# Replacing side chains on a minibinder for a ricin B lectin domain

The surface covered by this binder was made largely of loops, with a few strand residues and a short stretch of helix. It mixed small nonpolar patches with charged side chains, many of them basic. It belongs to a ricin B lectin domain-containing protein from Streptomyces, and the sequence used may be just one domain of that protein.

Target sequence: MPNAGKVVKLYAKEAPVGVLDGALVGFLTDPAQAGEWLVTRQDEGFRLTAKGTEETVTAEGPERAPVAVRPDDSPASVWRLQRVGRDGDTTTITSLADLRDGTYVIDQNGLALGRDLFEDRSLLPKRIFVRTDDRDPQWRIEVLG

Starting binder, a helical minibinder of 75 residues: SRITREQREFLRRVARVDFREFLEEYREKHPGEGPRRQFDEAAREFVRLMGRTAIPDQERVLRRTMRELRREEFQ

Modelled complex:
Amino acid sequence: MPNAGKVVKLYAKEAPVGVLDGALVGFLTDPAQAGEWLVTRQDEGFRLTAKGTEETVTAEGPERAPVAVRPDDSPASVWRLQRVGRDGDTTTITSLADLRDGTYVIDQNGLALGRDLFEDRSLLPKRIFVRTDDRDPQWRIEVLG
Amino acid sequence: SRITREQREFLRRVARVDFREFLEEYREKHPGEGPRRQFDEAAREFVRLMGRTAIPDQERVLRRTMRELRREEFQ
Repeated sequence: MPNAGKVVKLYAKEAPVGVLDGALVGFLTDPAQAGEWLVTRQDEGFRLTAKGTEETVTAEGPERAPVAVRPDDSPASVWRLQRVGRDGDTTTITSLADLRDGTYVIDQNGLALGRDLFEDRSLLPKRIFVRTDDRDPQWRIEVLG
Repeated sequence: SRITREQREFLRRVARVDFREFLEEYREKHPGEGPRRQFDEAAREFVRLMGRTAIPDQERVLRRTMRELRREEFQ
């Protein structure tokens, strides 16, 4: 039986997020380039798996490390989801039932996923990093089912 | 001239968010300029940078988006 999960679209600063050459990226011009993600409960967090694959969002090192999409069953692929309220406060969600359309911070050990503060200003796909210095590390999550 | 309506709307949303961040940074670096000049200079530079890899239809969306944001800011 498949594991319980929710299928979502992920957006980093409104850029839909998908996979390019094994890296987690935001696409700026064509939302069809970003796939869907299966969110599953794991330990005290969640795995974010590219739908239809075994490849999951995985931190590849300490702060400012690139984020890969590859098979992983370690803590490096387990993420905390914090829903952002209207006042800017965050609430850590601990169950799939609490995962709803909204704005989130996604982090591991206090290090948020985000686009690079110093990223090149262009329409090219933008790599996602594990960082604490992203000015606005907020993500939009759209639950599809 | 070769992007769909969905792609145009999508680029518009992305550009609005990205420009607001760019503008905030620009204003921090140019605090002596007035808010309209800051906006206009930042918008010109943003379109130039983002447009380096844009096709004409995408550049048109970027420019239109800057005009929309200007109206929102200064009305």

Nothing was measured here: every structure and outcome came from computational prediction. Each variant carried one or more replacements and was compared with the template, meaning the best design up to that point.

## E21M

Set against the template, which was still the starting design, the E21M variant was predicted to bind far more weakly. Binder E21, in helix 1, had formed salt bridges with target K13 and R121. Methionine has a similar reach but no charge, and the model could not place this variant on the target with confidence. Losing those charge pairs was the likely cause.

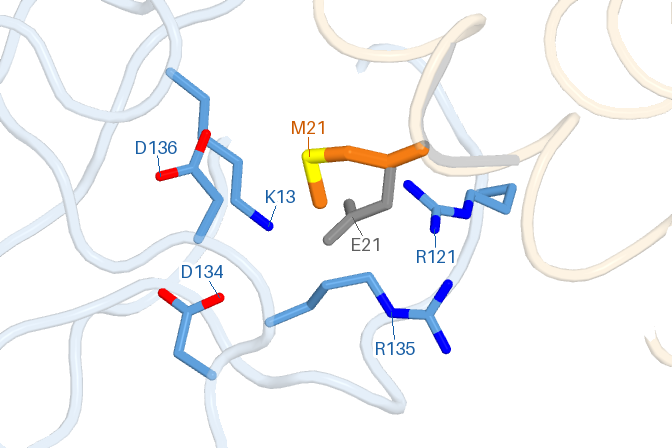
E21M near target K13 and R121, with the variant laid onto the template's pose (old side chain gray, new one orange, target residues blue). Dashes in these pictures mark polar contacts in a single prediction; the description keeps to bonds found in a majority of the models.

## F10A

The F10A variant was compared with the template, and its predicted binding was judged far better. Binder F10, in helix 1, had rested against target A15, P16 and P31, whereas alanine touched only P31.

Other contacts shifted too. Binder R13 came to lie against target E14, binder E25 met target F118, and binder T53 gained a hydrogen bond to the backbone of target L123. Binder D18 lost its unfavorable closeness to target E119, while binder E21 gave up its salt bridge to target R121. The ring may have been too bulky for the helix to settle well, so a residue with many contacts is not necessarily helping. This variant became the template.

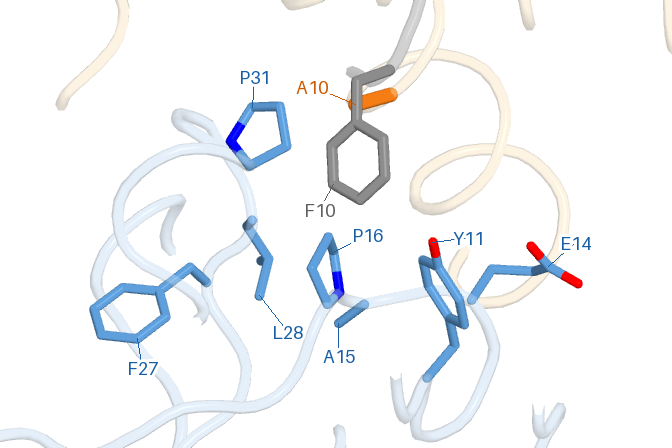
F10A beside target A15, P16 and P31.

## E21A

Predicted affinity after E21A stood far below that of the template. Binder E21 had lain against target K13 and L117 and paired with the charge of K13, though it also sat near the acidic target D136. Alanine made no lasting contact. Binder F22 picked up target F118, but the hydrogen bond from binder T53 disappeared. Apparently the lysine pairing was worth more than any relief from repulsion.

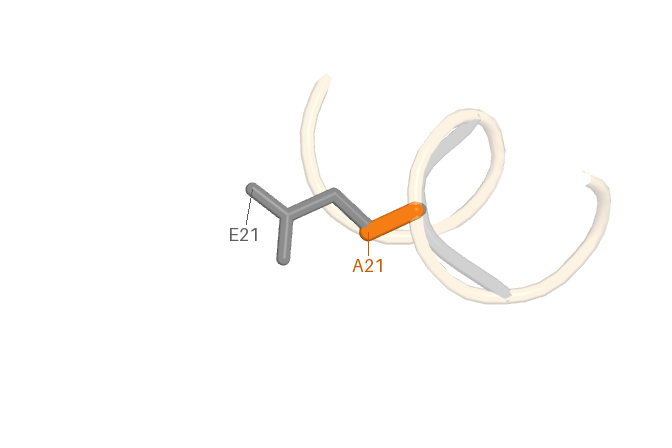
E21A, with the template laid onto the variant's pose and no target residue drawn.

## V14A

Next to the template, the V14A variant was expected to bind much more weakly. Binder V14, in helix 1, had nestled against target E14, A15 and L28. With alanine there, no reliable binding position emerged. Valine's two extra carbons probably filled space that needed filling, so trimming a side chain had the opposite effect here to that at position 10.

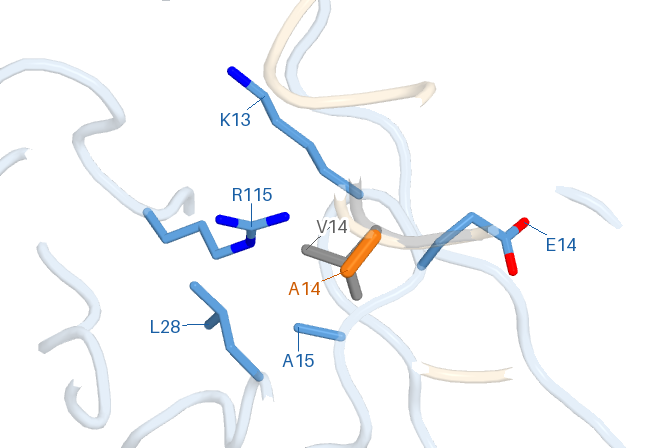
V14A near target E14, A15 and L28, with the variant laid onto the template's pose.

## V17L, E21Y and F22E

The variant with V17L, E21Y and F22E was judged far worse than the template in predicted binding. In helix 1, binder V17 had touched target K13 and E14, binder E21 had paired with target K13, and binder F22 had leaned on target R121. The new complex was too uncertain to interpret. Losing the acid at 21 could have been enough, but the three effects could not be separated.

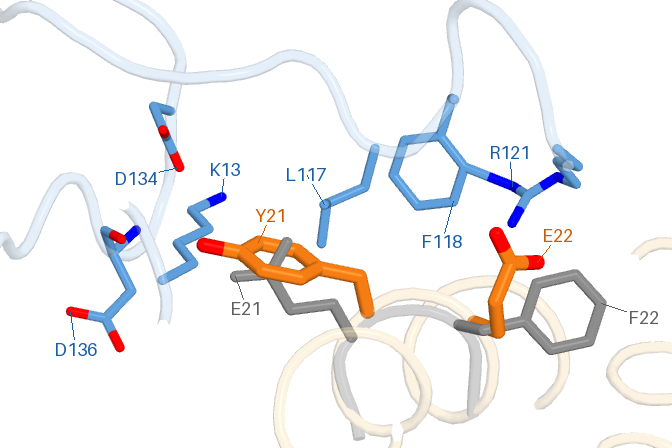
E21Y and F22E near target K13, F118 and R121, with the variant laid onto the template's pose.

## T53D

Computed affinity after T53D stood about level with that of the template. Binder T53, in helix 2, had hydrogen-bonded to the backbone of target L123, and aspartate made no consistent contact. That bond therefore seemed to add little. The template was kept.

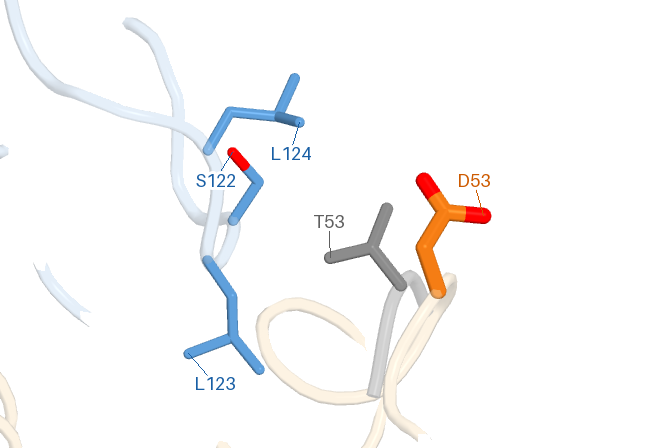
T53D beside target S122, L123 and L124.

## Q7E, V14A and F22Y

With Q7E, V14A and F22Y, the variant was predicted to bind far more weakly than the template. In helix 1, binder Q7 had only grazed target T29, D30 and P31, while binder V14 and F22 had lain against target L28 and R121, respectively. The model found no dependable arrangement for the variant. V14A had done as much alone, so little could be learned about its companions.

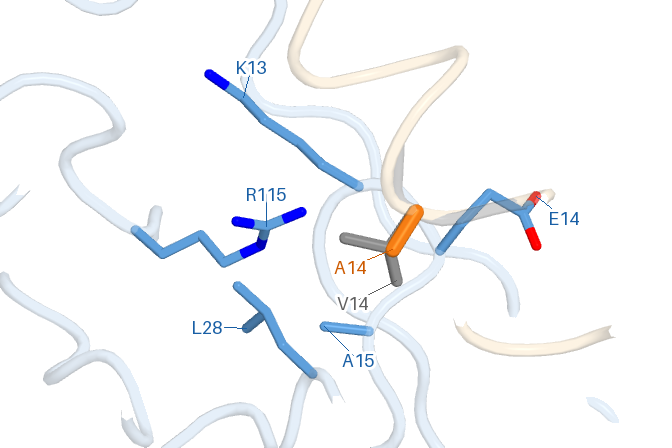
V14A near target E14, A15 and L28, with the variant laid onto the template's pose.

## A10T, V14A and D57E

When A10T, V14A and D57E were assessed together, predicted binding was far worse than the template's. Binder A10 had touched target P31, and binder D57, in helix 3, had no regular partner. Placement on the target was again uncertain. The lost valine was a sufficient explanation, and the other replacements did not make up for it.

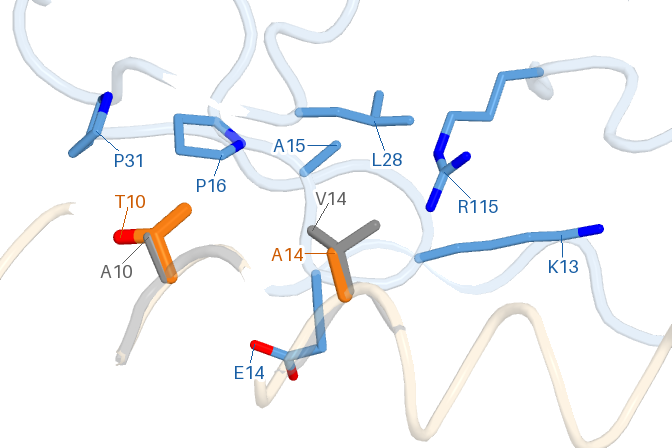
V14A and A10T near target A15, L28 and P31, with the variant laid onto the template's pose.

## Q7K

Modelled affinity after Q7K fell far below that of the template. Binder Q7 had made only glancing contact with target T29, D30 and P31. A lysine might have been expected to pair with the aspartate, yet the variant could not be positioned reliably. The old contacts did not explain so large a loss.

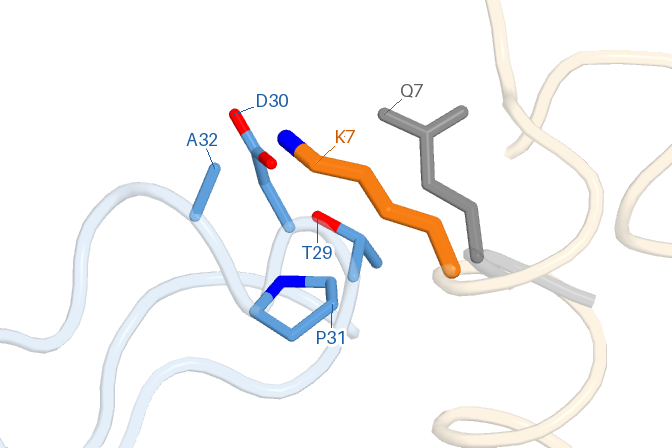
Q7K near target T29, D30 and P31, with the variant laid onto the template's pose.

## D18E, E21D and L49E

The variant with D18E, E21D and L49E was predicted to bind about as well as the template. In helix 1, binder D18 had formed a salt bridge with target R115 and touched target L117. The longer E18 paired with both target R115 and K13, but approached the acidic target E119. Binder D21 kept the salt bridge to target K13, and in helix 2, binder E49 lay against target R121 as leucine had. Binder E25 lost contact with target F118.

Keeping the charges at 18 and 21 seemed to matter more than side-chain length, although gains and losses may have cancelled. The template stayed in place.

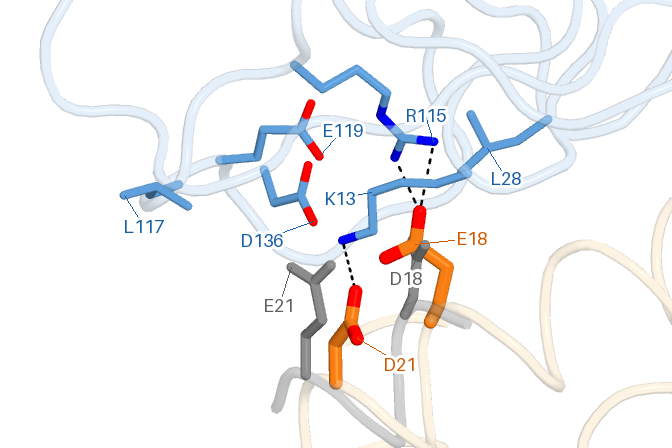
D18E and E21D beside target K13, R115 and E119.

## L11F, D18S and E28V

The variant carrying L11F, D18S and E28V was judged far worse than the template in computed binding. All three sites lay in helix 1. Binder L11 had just brushed target L28 and L123, while binder D18 and E28 had formed salt bridges with target R115 and R135, respectively. No trustworthy complex resulted. Removing two acids that faced arginines was a plausible cause, though the added ring may also have crowded the interface.

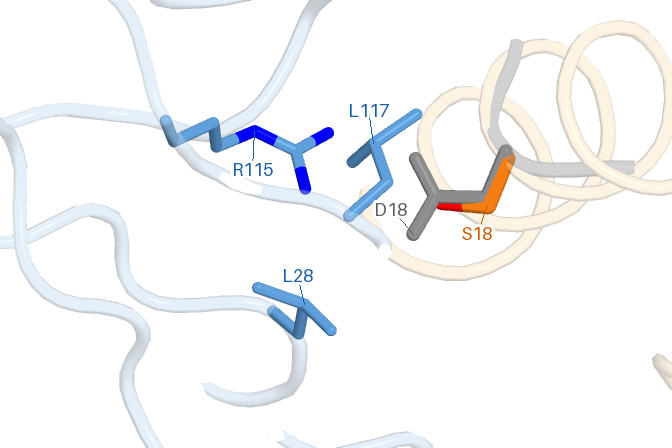
D18S near target L28, R115 and L117, with the variant laid onto the template's pose.

## E21M with alanine at position 10

Predicted affinity after E21M, now made in the F10A background, stood far below that of the template. The model again failed to settle on a placement. In this template binder E21 had only one salt bridge, to target K13, which pointed to that lysine as the important partner.

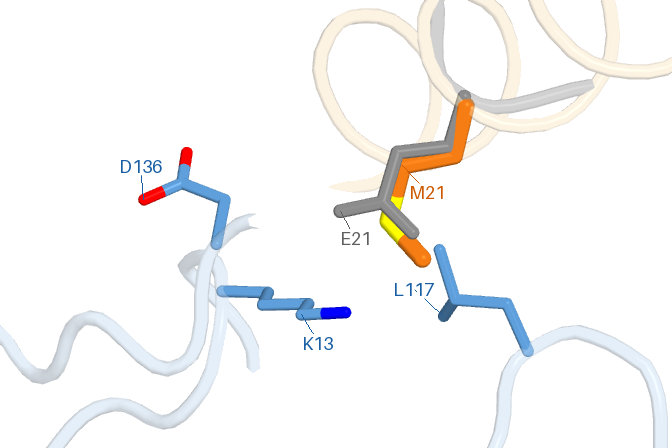
E21M near target K13, L117 and D136, with the variant laid onto the template's pose.

## T4S, A10T and F22Y

Compared with the template, the variant with T4S, A10T and F22Y was predicted to bind more tightly. Binder position 4, in a loop, had no stable target contact before or after. Binder T10 reached target P16 as well as P31, where alanine had touched only P31. Binder Y22 rested on target R121 much as phenylalanine had.

Threonine may have offered a useful middle size, regaining a contact without a ring's bulk, but no variant isolated its contribution. All three replacements were carried into the new template.

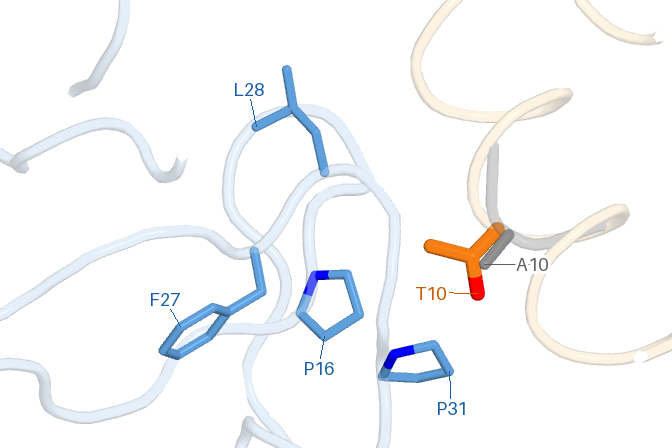
A10T beside target P16 and P31.

## Q7E, T10F and L49E

The variant with Q7E, T10F and L49E was weighed against the new template, and its predicted binding was far worse. Binder Q7 had hydrogen-bonded to target D30, and glutamate put a like charge there instead. Binder F10 added target Y11 to the two prolines that threonine had touched, and binder E49 gained a salt bridge with target R121.

These extra contacts did not save the variant. Repulsion at 7 and renewed bulk at 10 were the likelier causes, the latter in keeping with the F10A result.

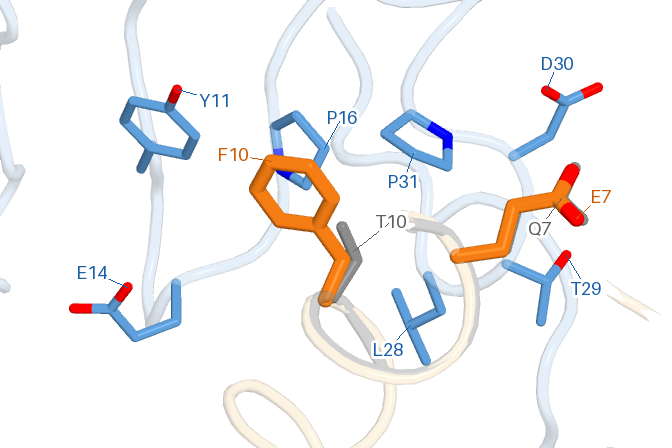
T10F and Q7E beside target Y11, P16, D30 and P31.

## D57E

Expected affinity after D57E was roughly level with that of the template. Neither acid at this helix 3 position of the binder held a contact with the target, so one more carbon had little to act on. The replacement was not adopted.

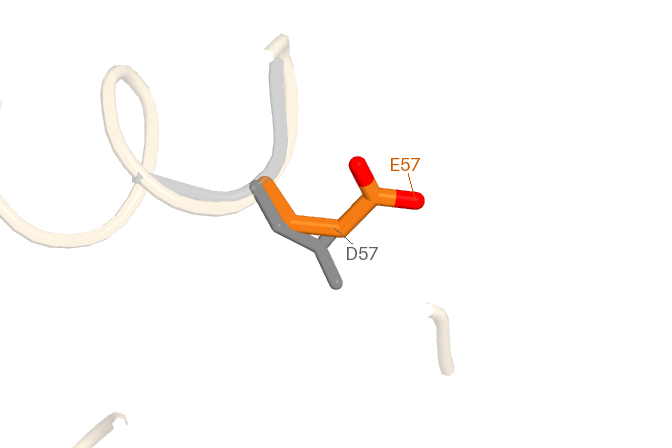
D57E, with no target residue near enough to be drawn.

## E6Q, R13Y and E21L

The variant with E6Q, R13Y and E21L was predicted to bind much more weakly than the template. In helix 1, binder E6 had touched target P31, and binder R13 had lain against target E14, close to the like charge of target R140. The modelled complex was unreliable. Any benefit from removing that repulsion was probably outweighed by leucine's inability to form a salt bridge with target K13.

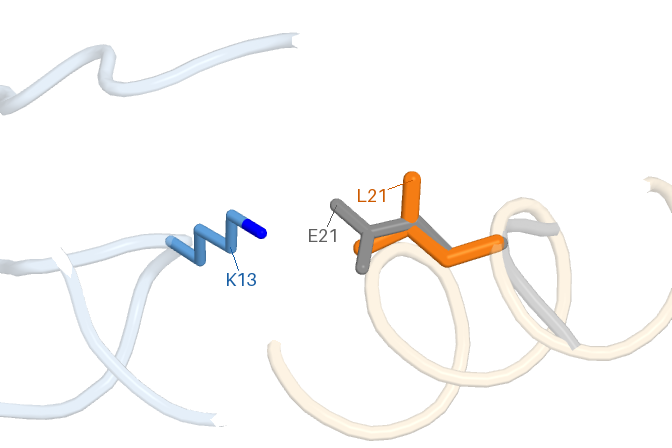
E21L near target K13, with the variant laid onto the template's pose.

## V14A, E21Y and M50K

For V14A, E21Y and M50K together, predicted binding was judged far worse than the template's. The binder sat differently on the target. Its A14 touched target L123 and L124, away from valine's usual patch, and its Y21 had no steady partner. In helix 2, binder M50 had spanned target R121, S122 and L123, whereas K50 paired with target D120 and touched L124. The new contacts apparently could not replace the two lost helix 1 anchors.

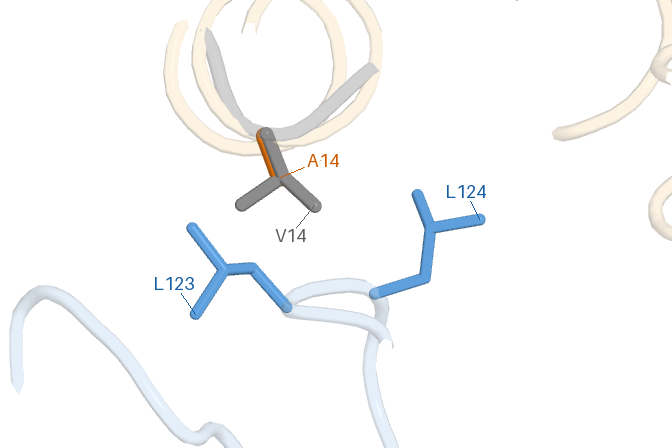
V14A near target L123 and L124, with the template laid onto the variant's pose.

## E6M, L49F and M50F

Computed affinity after E6M, L49F and M50F stood far below that of the template. Binder E6 had touched target P31, while binder L49 and M50 had lain along the target loop around R121. The model gave no clear placement. Two rigid rings may have fitted that loop less well than the aliphatic side chains, but E6M could also have contributed.

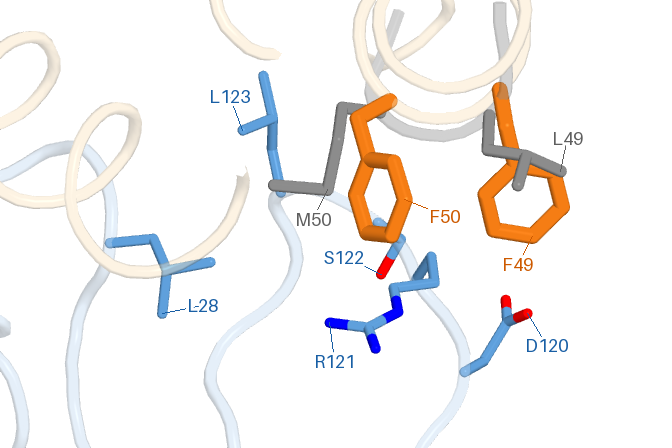
M50F and L49F near target R121, S122 and L123, with the variant laid onto the template's pose.

## What the predictions favored on this target

The best design differed from the start by T4S, F10T and F22Y. It was predicted to bind far better than the starting design, and its interface was modelled with confidence.

Final sequence: SRISREQRETLRRVARVDFREYLEEYREKHPGEGPRRQFDEAAREFVRLMGRTAIPDQERVLRRTMRELRREEFQ

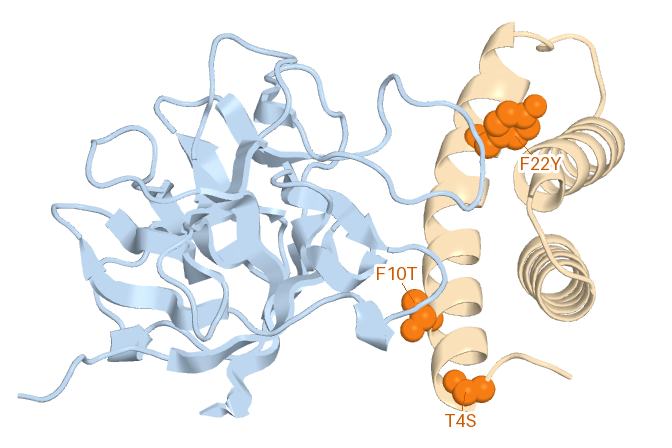
The whole final complex, with the target pale blue, the binder pale orange and the side chains that differ from the start as orange spheres.

Binder helix 1 carried most of the interface. The predictions favored valine at 14 against target E14, A15 and L28, an acid at 21 for target K13, and a small residue such as alanine or threonine at 10, beside target P31. Glutamine at 7 suited target D30.

The best design also kept binder acids at 18, 24, 25 and 28 facing target R115, R121 and R135, an aromatic ring at 22 against target R121, and aliphatic side chains at 49 and 50 along the same loop. None of these was tested alone. The single replacements at binder positions 53 and 57 made little difference.

The changes to avoid in the binder, on these predictions, were an uncharged residue at 21, alanine at 14, phenylalanine at 10 and lysine at 7. With less certainty, the same went for an acid at 7, the loss of acids at 18 and 28, and paired rings at 49 and 50.